# Nanobody design against the acetyltransferase YdaF

The target is YdaF, a ribosomal N-acetyltransferase.

Target sequence: MEPTTLTTRRLLLRPFGPQDTYKVHAACQDPDIQRWTVIPSPYRLTDAELFIAKLAPAGWRDDSAYSFALVLPETGTLVGALSIDRRSRPGTYEVGYWSTKEHRGRGYVTEAVLGSARWAFSALRADRLEWRAEIGNLASRAVALRAGFRLEGDQRSGLLNKGVRRDAWTAALLPSDLGLPGAHPYLPERHAERPGTAPDSVR

The binder is a nanobody, numbered sequentially along its chain rather than by an antibody scheme.

Starting nanobody sequence: DVQLVESGGGLVQPGGSLRLSCAASESGYLKYIAAWYRQGPGEQRELVAVITTGGTGVYADSVKGRFTISRDNAKNMVYLLMSNLRPEDTAVYYCNRYGDGPWGQGTQVTVSS

This is the structural model for those sequences.
Amino acid sequence: MEPTTLTTRRLLLRPFGPQDTYKVHAACQDPDIQRWTVIPSPYRLTDAELFIAKLAPAGWRDDSAYSFALVLPETGTLVGALSIDRRSRPGTYEVGYWSTKEHRGRGYVTEAVLGSARWAFSALRADRLEWRAEIGNLASRAVALRAGFRLEGDQRSGLLNKGVRRDAWTAALLPSDLGLPGAHPYLPERHAERPGTAPDSVR
Amino acid sequence: DVQLVESGGGLVQPGGSLRLSCAASESGYLKYIAAWYRQGPGEQRELVAVITTGGTGVYADSVKGRFTISRDNAKNMVYLLMSNLRPEDTAVYYCNRYGDGPWGQGTQVTVSS
């Protein structure tokens, strides 16, 4: 896919470009970003250069990952990053994000998650947008819940980060949660008539 | 714990070629975004190649045009074809998912002097 730009009330969600290299490098020095995300630690300028010049463009071109810089349009200030990553199940994508330390607590990432989710459900025809975070990442969970993600449970040993297996929260967002049409027919689970009776459903 | 086994290293003359292999003990561990790293004598581990979930290879400038990353998802294998090897490519090579993770023993590549 050709790289695209999205607009929200306060944000421009645009492809990364060379102007972002030093800003991404500086933001990713934050120990919390390194602790809670899968970015390299220590995070070097060469990591930012590879991401911006090669990885992010390749992900757009091969439809494997759609990475957005989150910027304030008036100043060009970088406030965060968001990606929509394709998963192996058809129509399934996963959202990941971080915010700069200076711009946390302002609802920017929640706004970006909603804007990118609406785009994913329309332009990508996504059926399901997933979210996962290591248990204890309260900031990421708060963003997901405010964006309307519904928790689906805990995954024991659900993440690997920096060589360590971690327990994860999981959640999902569907087109119907945003009042949008689905790409495919959807039959929700609402037919259990007797609590405690296990229906023998194949699917 | 995921176990990673790198193989295919060895001693080679400048201009030579090697093919490294990487196996992971967990099925699908290398399916999404996978990478090769190297660590030279007295150096920190550095990223040399990444393969995207879509199968696109991206490379550090130092190895672009000489190295090729590939993946076989059915075998849970990742490969690094190294061509036109130089003395500065001498390192222990490691595979993993993109980012830091558990590390295997690595495989030694020595480009002769």

The site on the target combines a helical stretch bearing L50, K54, L55, A58 and D62 with the nearby V38 to R44 loop, the R86 to S88 segment, and a strand and loop running from L160 to R165. The starting nanobody meets the helical stretch with CDR2 and adjacent framework residues, while CDR1 and CDR3 reach the L160 region and CDR3 also covers the target's P40.

All structures and effects on binding described here come from computational prediction, and none has been measured. Each trial is compared with the parent, the best design up to that point. Mutations always refer to the nanobody.

## CDR1 and the CDR2 turn

Trial 1 combines Y32W in CDR1 with G55K in CDR2 and leaves predicted affinity about the same. The tyrosine only grazes the target's R87 and S88, whereas the broader tryptophan ring packs against R87. The lysine, like the glycine before it, hardly reaches the target's D62, so the opposite charges form no salt bridge. Elsewhere, nanobody V2 gains packing on target L160, and nanobody R45 loses its backbone hydrogen bond to target R44. These gains and losses may offset each other, and the parent stays.

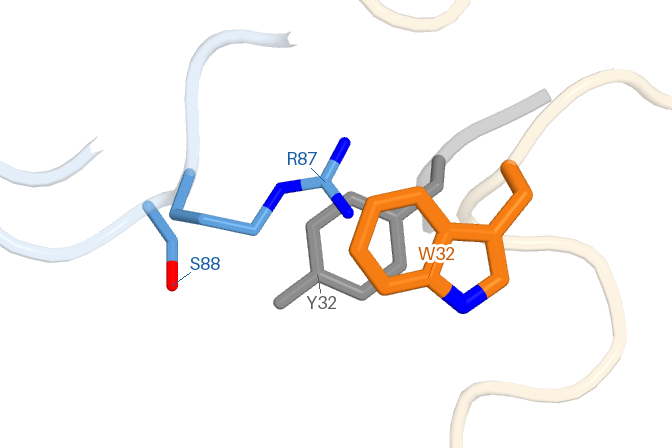
Y32W beside the target's R87 and S88, with the old side chain in gray, the new one in orange and target residues in blue. Each close-up shows one of several predicted models, with close polar atoms joined by dashes; some don't hold up in repeat predictions, and the text doesn't count them.

Trial 2 makes T53N and G55D, both in CDR2, and predicted affinity rises. The threonine merely brushes target S64, but the asparagine's amide reaches far enough to hydrogen-bond to the backbone of target R86. Position 55 stays at the fringe of target D62. The new bond is the likeliest source of the gain, though the aspartate could also influence the shape of the turn. Both mutations are carried forward.

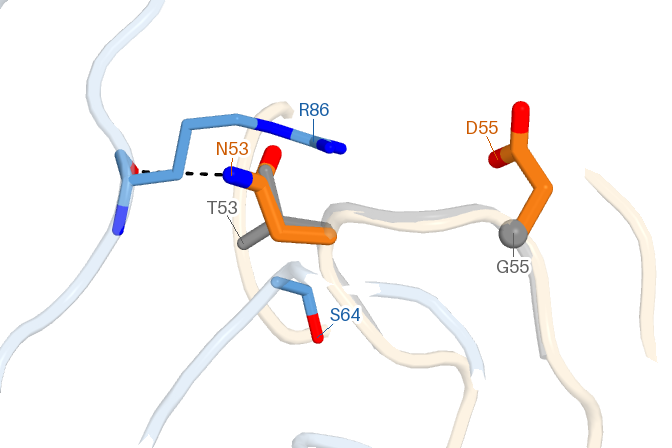
T53N and G55D with the target's S64 and R86.

Trial 3, with Y29I in CDR1 and T56Y in CDR2, scores far below the parent. The model no longer places the nanobody with confidence, so no new contacts can be assigned. In the parent, Y29 rests on target L160 and T56 hydrogen-bonds to target D62. Isoleucine lacks the flat ring of the former, and tyrosine would hold its hydroxyl much farther out than threonine does. Either change could be responsible, and neither is kept.

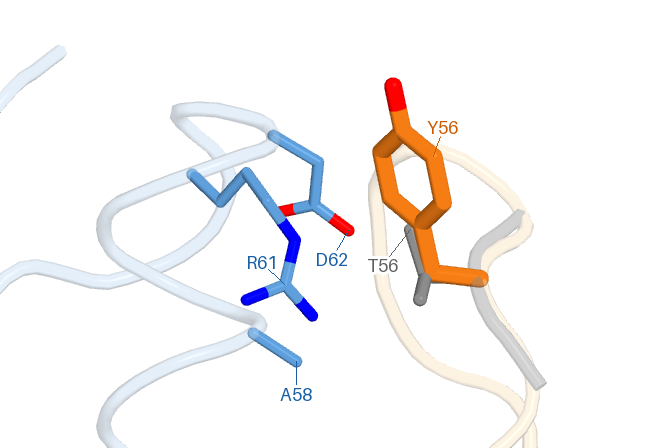
T56Y laid onto the parent's pose, near the target's A58, R61 and D62.

In trial 4, the CDR2 pair G54A and D55N is computed to be unfavorable. The nanobody's G54 lies lightly against target D62, S64 and R86, and the added methyl group packs on D62. The asparagine loses even the aspartate's faint contact with D62. A methyl is a poor partner for a carboxylate, and the turn may need glycine's backbone freedom, but this pair cannot separate the two positions. The parent is retained.

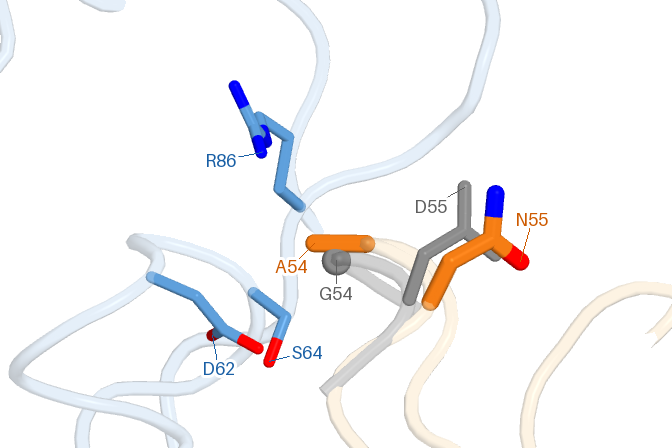
G54A and D55N with the target's D62, S64 and R86.

Trial 5 introduces E26Q in CDR1 and G54V in CDR2, and predicted affinity falls sharply. No reliable binding pose emerges. Glutamine removes the charge with which E26 forms a salt bridge to target R165, while valine puts a branched side chain where glycine sits close to target D62, S64 and R86. Both are plausible causes, and both mutations are dropped.

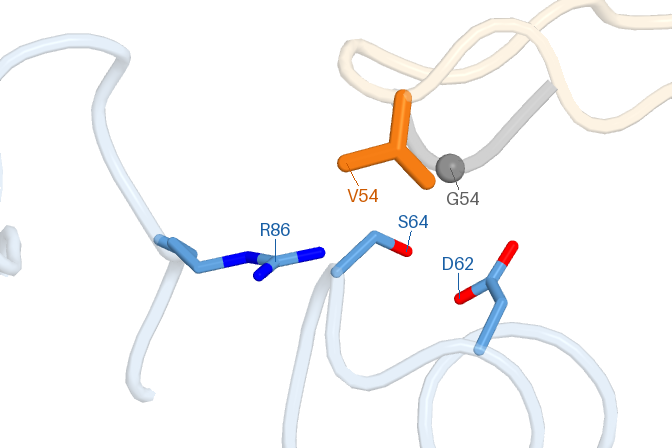
G54V with the target's D62, S64 and R86.

## The K54 and L160 surfaces and their neighbors

Trial 6 pairs Y29F in CDR1 with Y59W in CDR2 and is predicted to be advantageous. Phenylalanine keeps the tyrosine's packing on target L160, a nonpolar contact with no evident need for a hydroxyl. Tryptophan preserves the backbone hydrogen bond to target K54 and adds packing against that lysine, whose long hydrocarbon stem suits a broad ring. Nanobody T56 also settles against target A58. The extra packing may explain the gain, although neither mutation is tested alone. This variant becomes the parent.

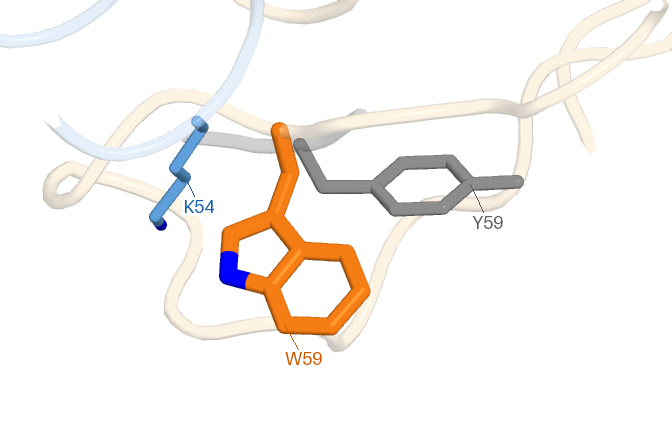
Y59W next to the target's K54.

With P102T in CDR3, trial 7 scores below the parent. Proline lightly touches target L160 and G163, and threonine retains only the marginal contact with G163. Farther away, nanobody V58 stops packing on target L55. Since proline contributes so little direct contact, its value may lie in stiffening the end of CDR3 and helping to set the nanobody's orientation. The proline stays.

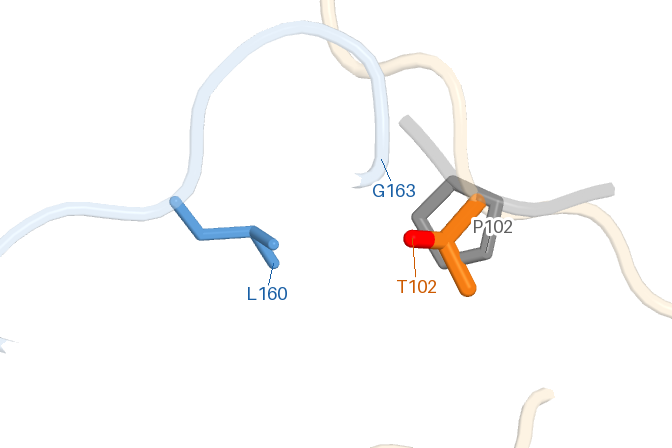
P102T with the target's L160 and G163.

Trial 8 combines G54A with the reversion W59Y, both in CDR2, and is predicted to be very damaging. Alanine again presses on target D62. The restored tyrosine only skims target L50 and K54, losing both the packing and the backbone hydrogen bond that tryptophan makes with K54. Nanobody N53 and P102 gain packing on target S64 and G163, respectively, but T56 comes away from target A58, and nanobody K64 approaches the like charge of target K54. Tyrosine makes that backbone bond in the starting design, so its loss here suggests a shift of CDR2 as well as the effect of a smaller ring. The parent is unchanged.

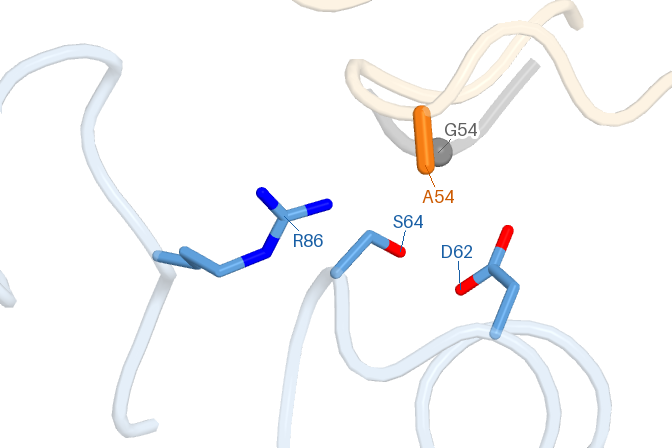
G54A with the target's D62, S64 and R86.

Trial 9 changes only L30F, in CDR1, and the result is computed to be favorable. Neither leucine nor phenylalanine makes a persistent contact with the target. However, the neighboring K31 gains a hydrogen bond to target S88, and nanobody P102 now packs on target G163. The effect appears to be indirect, perhaps because the larger ring supports CDR1 in a shape that presents its neighbors better. L30F joins the parent.

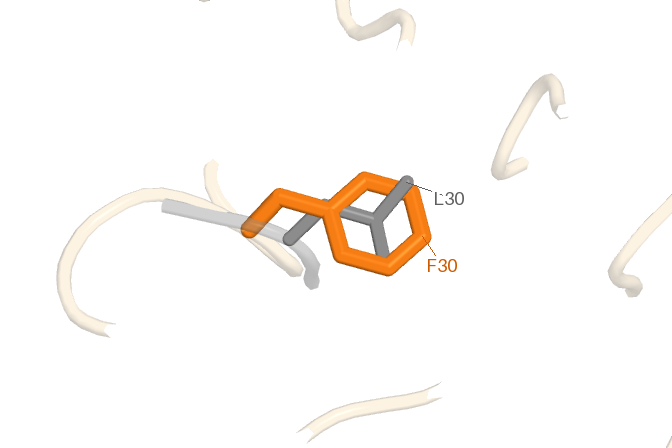
L30F, with no target residue close enough to be drawn.

## The P40 patch and the surrounding loops

Trial 10 makes T56K in CDR2 and Y98F in CDR3, and predicted affinity drops steeply. The complex has no trustworthy pose. In the parent, T56 both packs on target A58 and hydrogen-bonds to D62, while Y98 lies against target P40 and L55. Lysine complements the charge of D62 but may be too long to replace a compact threonine. Phenylalanine keeps the ring and gives up the hydroxyl. The loss cannot be assigned to one of them, and neither is adopted.

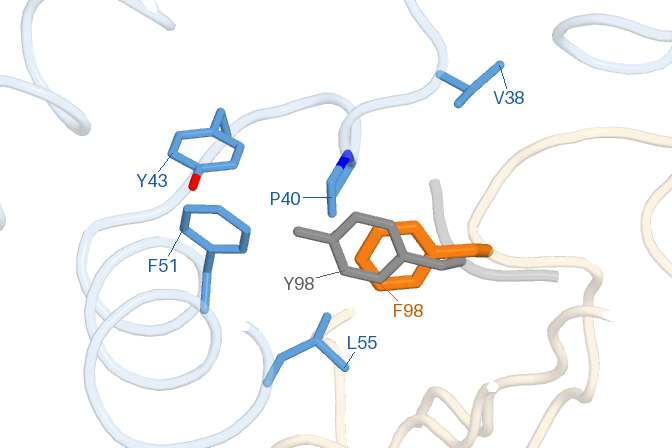
Y98F laid onto the parent's pose, among the target's V38, P40, Y43, F51 and L55.

Trial 11, with Y98F and G99L in CDR3, also scores far below the parent. Again the nanobody's placement is uncertain. Its G99 ordinarily lies just against target V38, I39 and P40, where a leucine might crowd the loop or restrict the CDR3 backbone. Y98F is common to this trial and the previous one, which casts suspicion on removing the hydroxyl, but each time it has a partner that could explain the result. The parent stands.

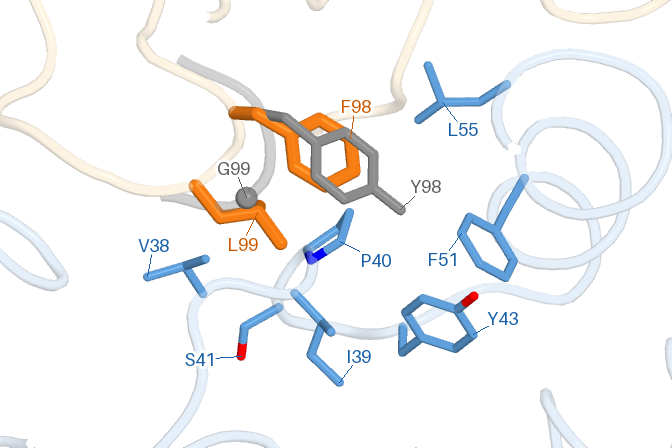
Y98F and G99L laid onto the parent's pose, beside the target's V38, I39, P40, Y43, F51 and L55.

Trial 12 tests G54A alone in CDR2, and it is computed to be strongly unfavorable. The methyl group once more packs on target D62, where glycine makes only light contact. Nanobody Q44 and N53 gain packing on target R44 and S64, respectively, while T56 again loses target A58. This isolates the cost of even the smallest added side chain, despite the extra contacts. A tight fit or a need for glycine's backbone angles would account for both the alanine and valine results. Glycine is kept.

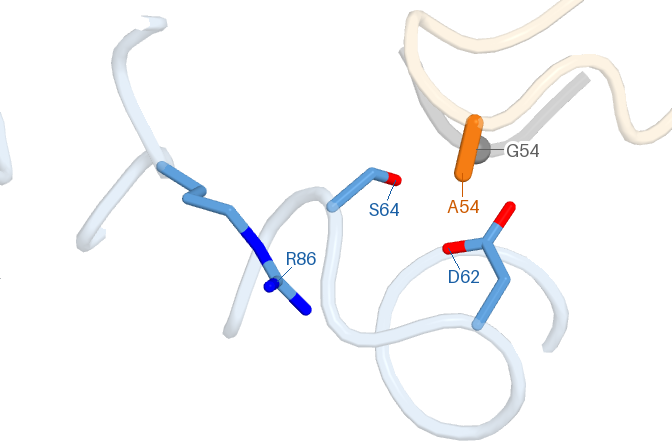
G54A with the target's D62, S64 and R86.

In trial 13, the CDR1 mutations K31N and Y32H are predicted to be damaging. In the current parent, K31 and Y32 both hydrogen-bond to target S88, and Y32 also packs on R87. Neither replacement holds a lasting contact, probably because both have shorter reach. The changes extend into CDR2, where N53 loses its bond to the backbone of target R86 and V58 leaves target L55. The pair is not carried forward.

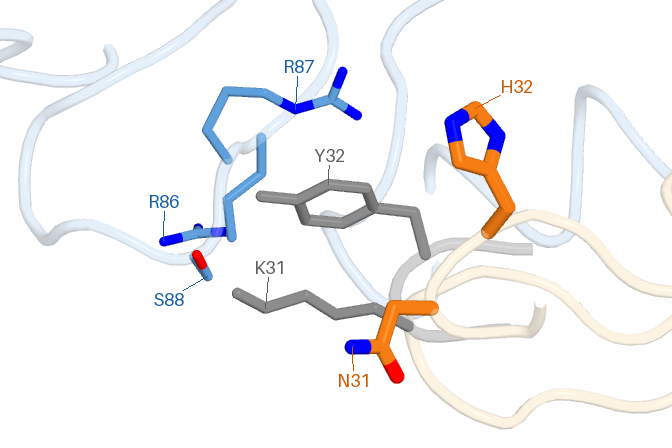
K31N and Y32H near the target's R86, R87 and S88.

Trial 14 combines E26I in CDR1 with Y98W in CDR3, and predicted affinity falls a long way. Isoleucine cannot form the glutamate's salt bridge with target R165 and makes no regular contact in its place. Tryptophan still packs on target P40 and L55, as tyrosine does. The lost bridge is the more visible explanation and fits the E26Q trial, though a cost from the larger ring cannot be excluded. The parent remains.

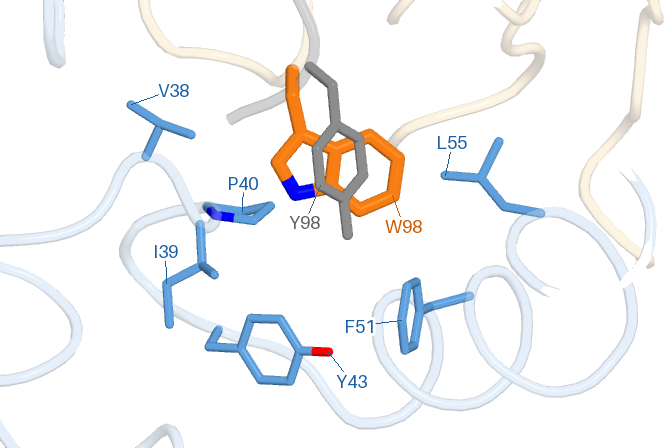
Y98W among the target's V38, I39, P40, Y43, F51 and L55.

Trial 15, with Y32R in CDR1 and G54L in CDR2, is predicted to be severely damaging. The model finds no convincing pose. Arginine would replace the ring that packs on target R87 and bonds to S88, bringing a positive charge next to another. Leucine adds bulk near target D62, where even alanine lowers predicted affinity. G54L may therefore be enough to explain the result, leaving the arginine's own effect unknown. Neither is retained.

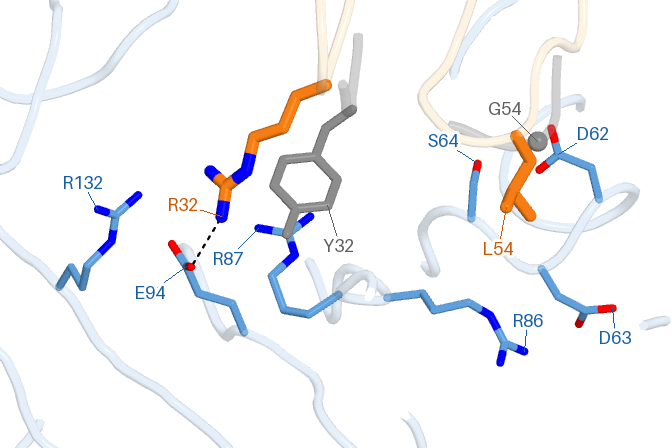
Y32R and G54L with target residues including D62, S64, R86 and R87.

Trial 16 makes W59L in CDR2 and D100E in CDR3 and scores far below the parent. Its pose is too uncertain to yield contacts. In the parent, W59 makes a backbone hydrogen bond to target K54, and D100 packs on target K162. Leucine could in principle keep a backbone bond but offers less surface, while glutamate keeps the charge and moves it farther out. The separate effects are unresolved, and both mutations are set aside.

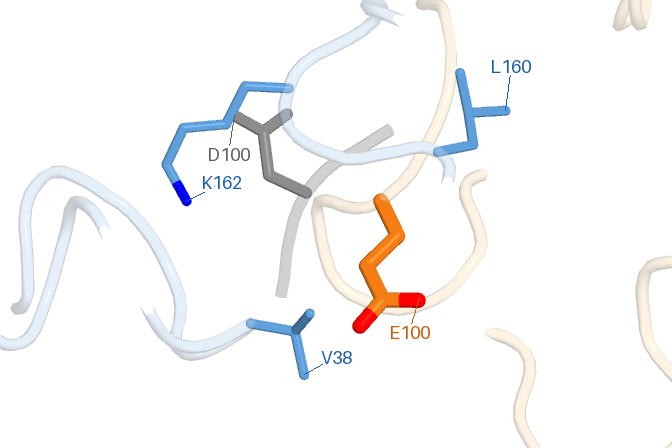
D100E laid onto the parent's pose, near the target's V38, L160 and K162.

## The resulting interface

The best design is the one from trial 9, which carries Y29F, L30F, T53N, G55D and Y59W. It scores far above the starting nanobody, and its interface is predicted with confidence.

Final nanobody sequence: DVQLVESGGGLVQPGGSLRLSCAASESGFFKYIAAWYRQGPGEQRELVAVITNGDTGVWADSVKGRFTISRDNAKNMVYLLMSNLRPEDTAVYYCNRYGDGPWGQGTQVTVSS

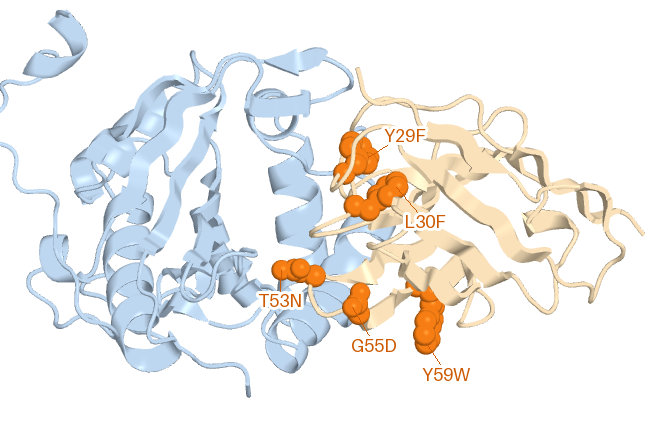
The final complex, with the target in pale blue, the nanobody in pale orange and the side chains that differ from the start as orange spheres.

Along the target's helical stretch, the predictions favor nonpolar packing bordered by short polar side chains. Nanobody L47, V50 and V58 cover target L50, L55 and K54, and tryptophan is preferred at nanobody position 59, beside K54. Nanobody T52 and T56 hydrogen-bond to target D62, and N53, introduced together with D55, reaches the backbone of target R86. In the framework, Q44 and R45 bond to target R44, and D61 forms a salt bridge with target K54 despite lying near the like charge of target E49. Of these framework positions and V50, T52 and V58, none is varied, so their roles rest on the modelled structure alone.

Across the rest of the site, the predictions favor an acidic residue at nanobody position 26 for target R165, an aromatic ring at 29 for L160, and phenylalanine at 30 as apparent support for CDR1. The reach of nanobody K31 and Y32 suits target R87 and S88. In CDR3, the best design keeps Y98 on target P40 and L55, a glycine at 99, D100 on target K162, and P102 on target G163.

The clearest thing to avoid is a side chain at nanobody position 54, followed by exchanging P102 for threonine. Variants that neutralize E26, enlarge T56 or G99, shorten K31 and Y32, or replace Y98 also have lower predicted affinity, although that evidence comes only from paired mutations.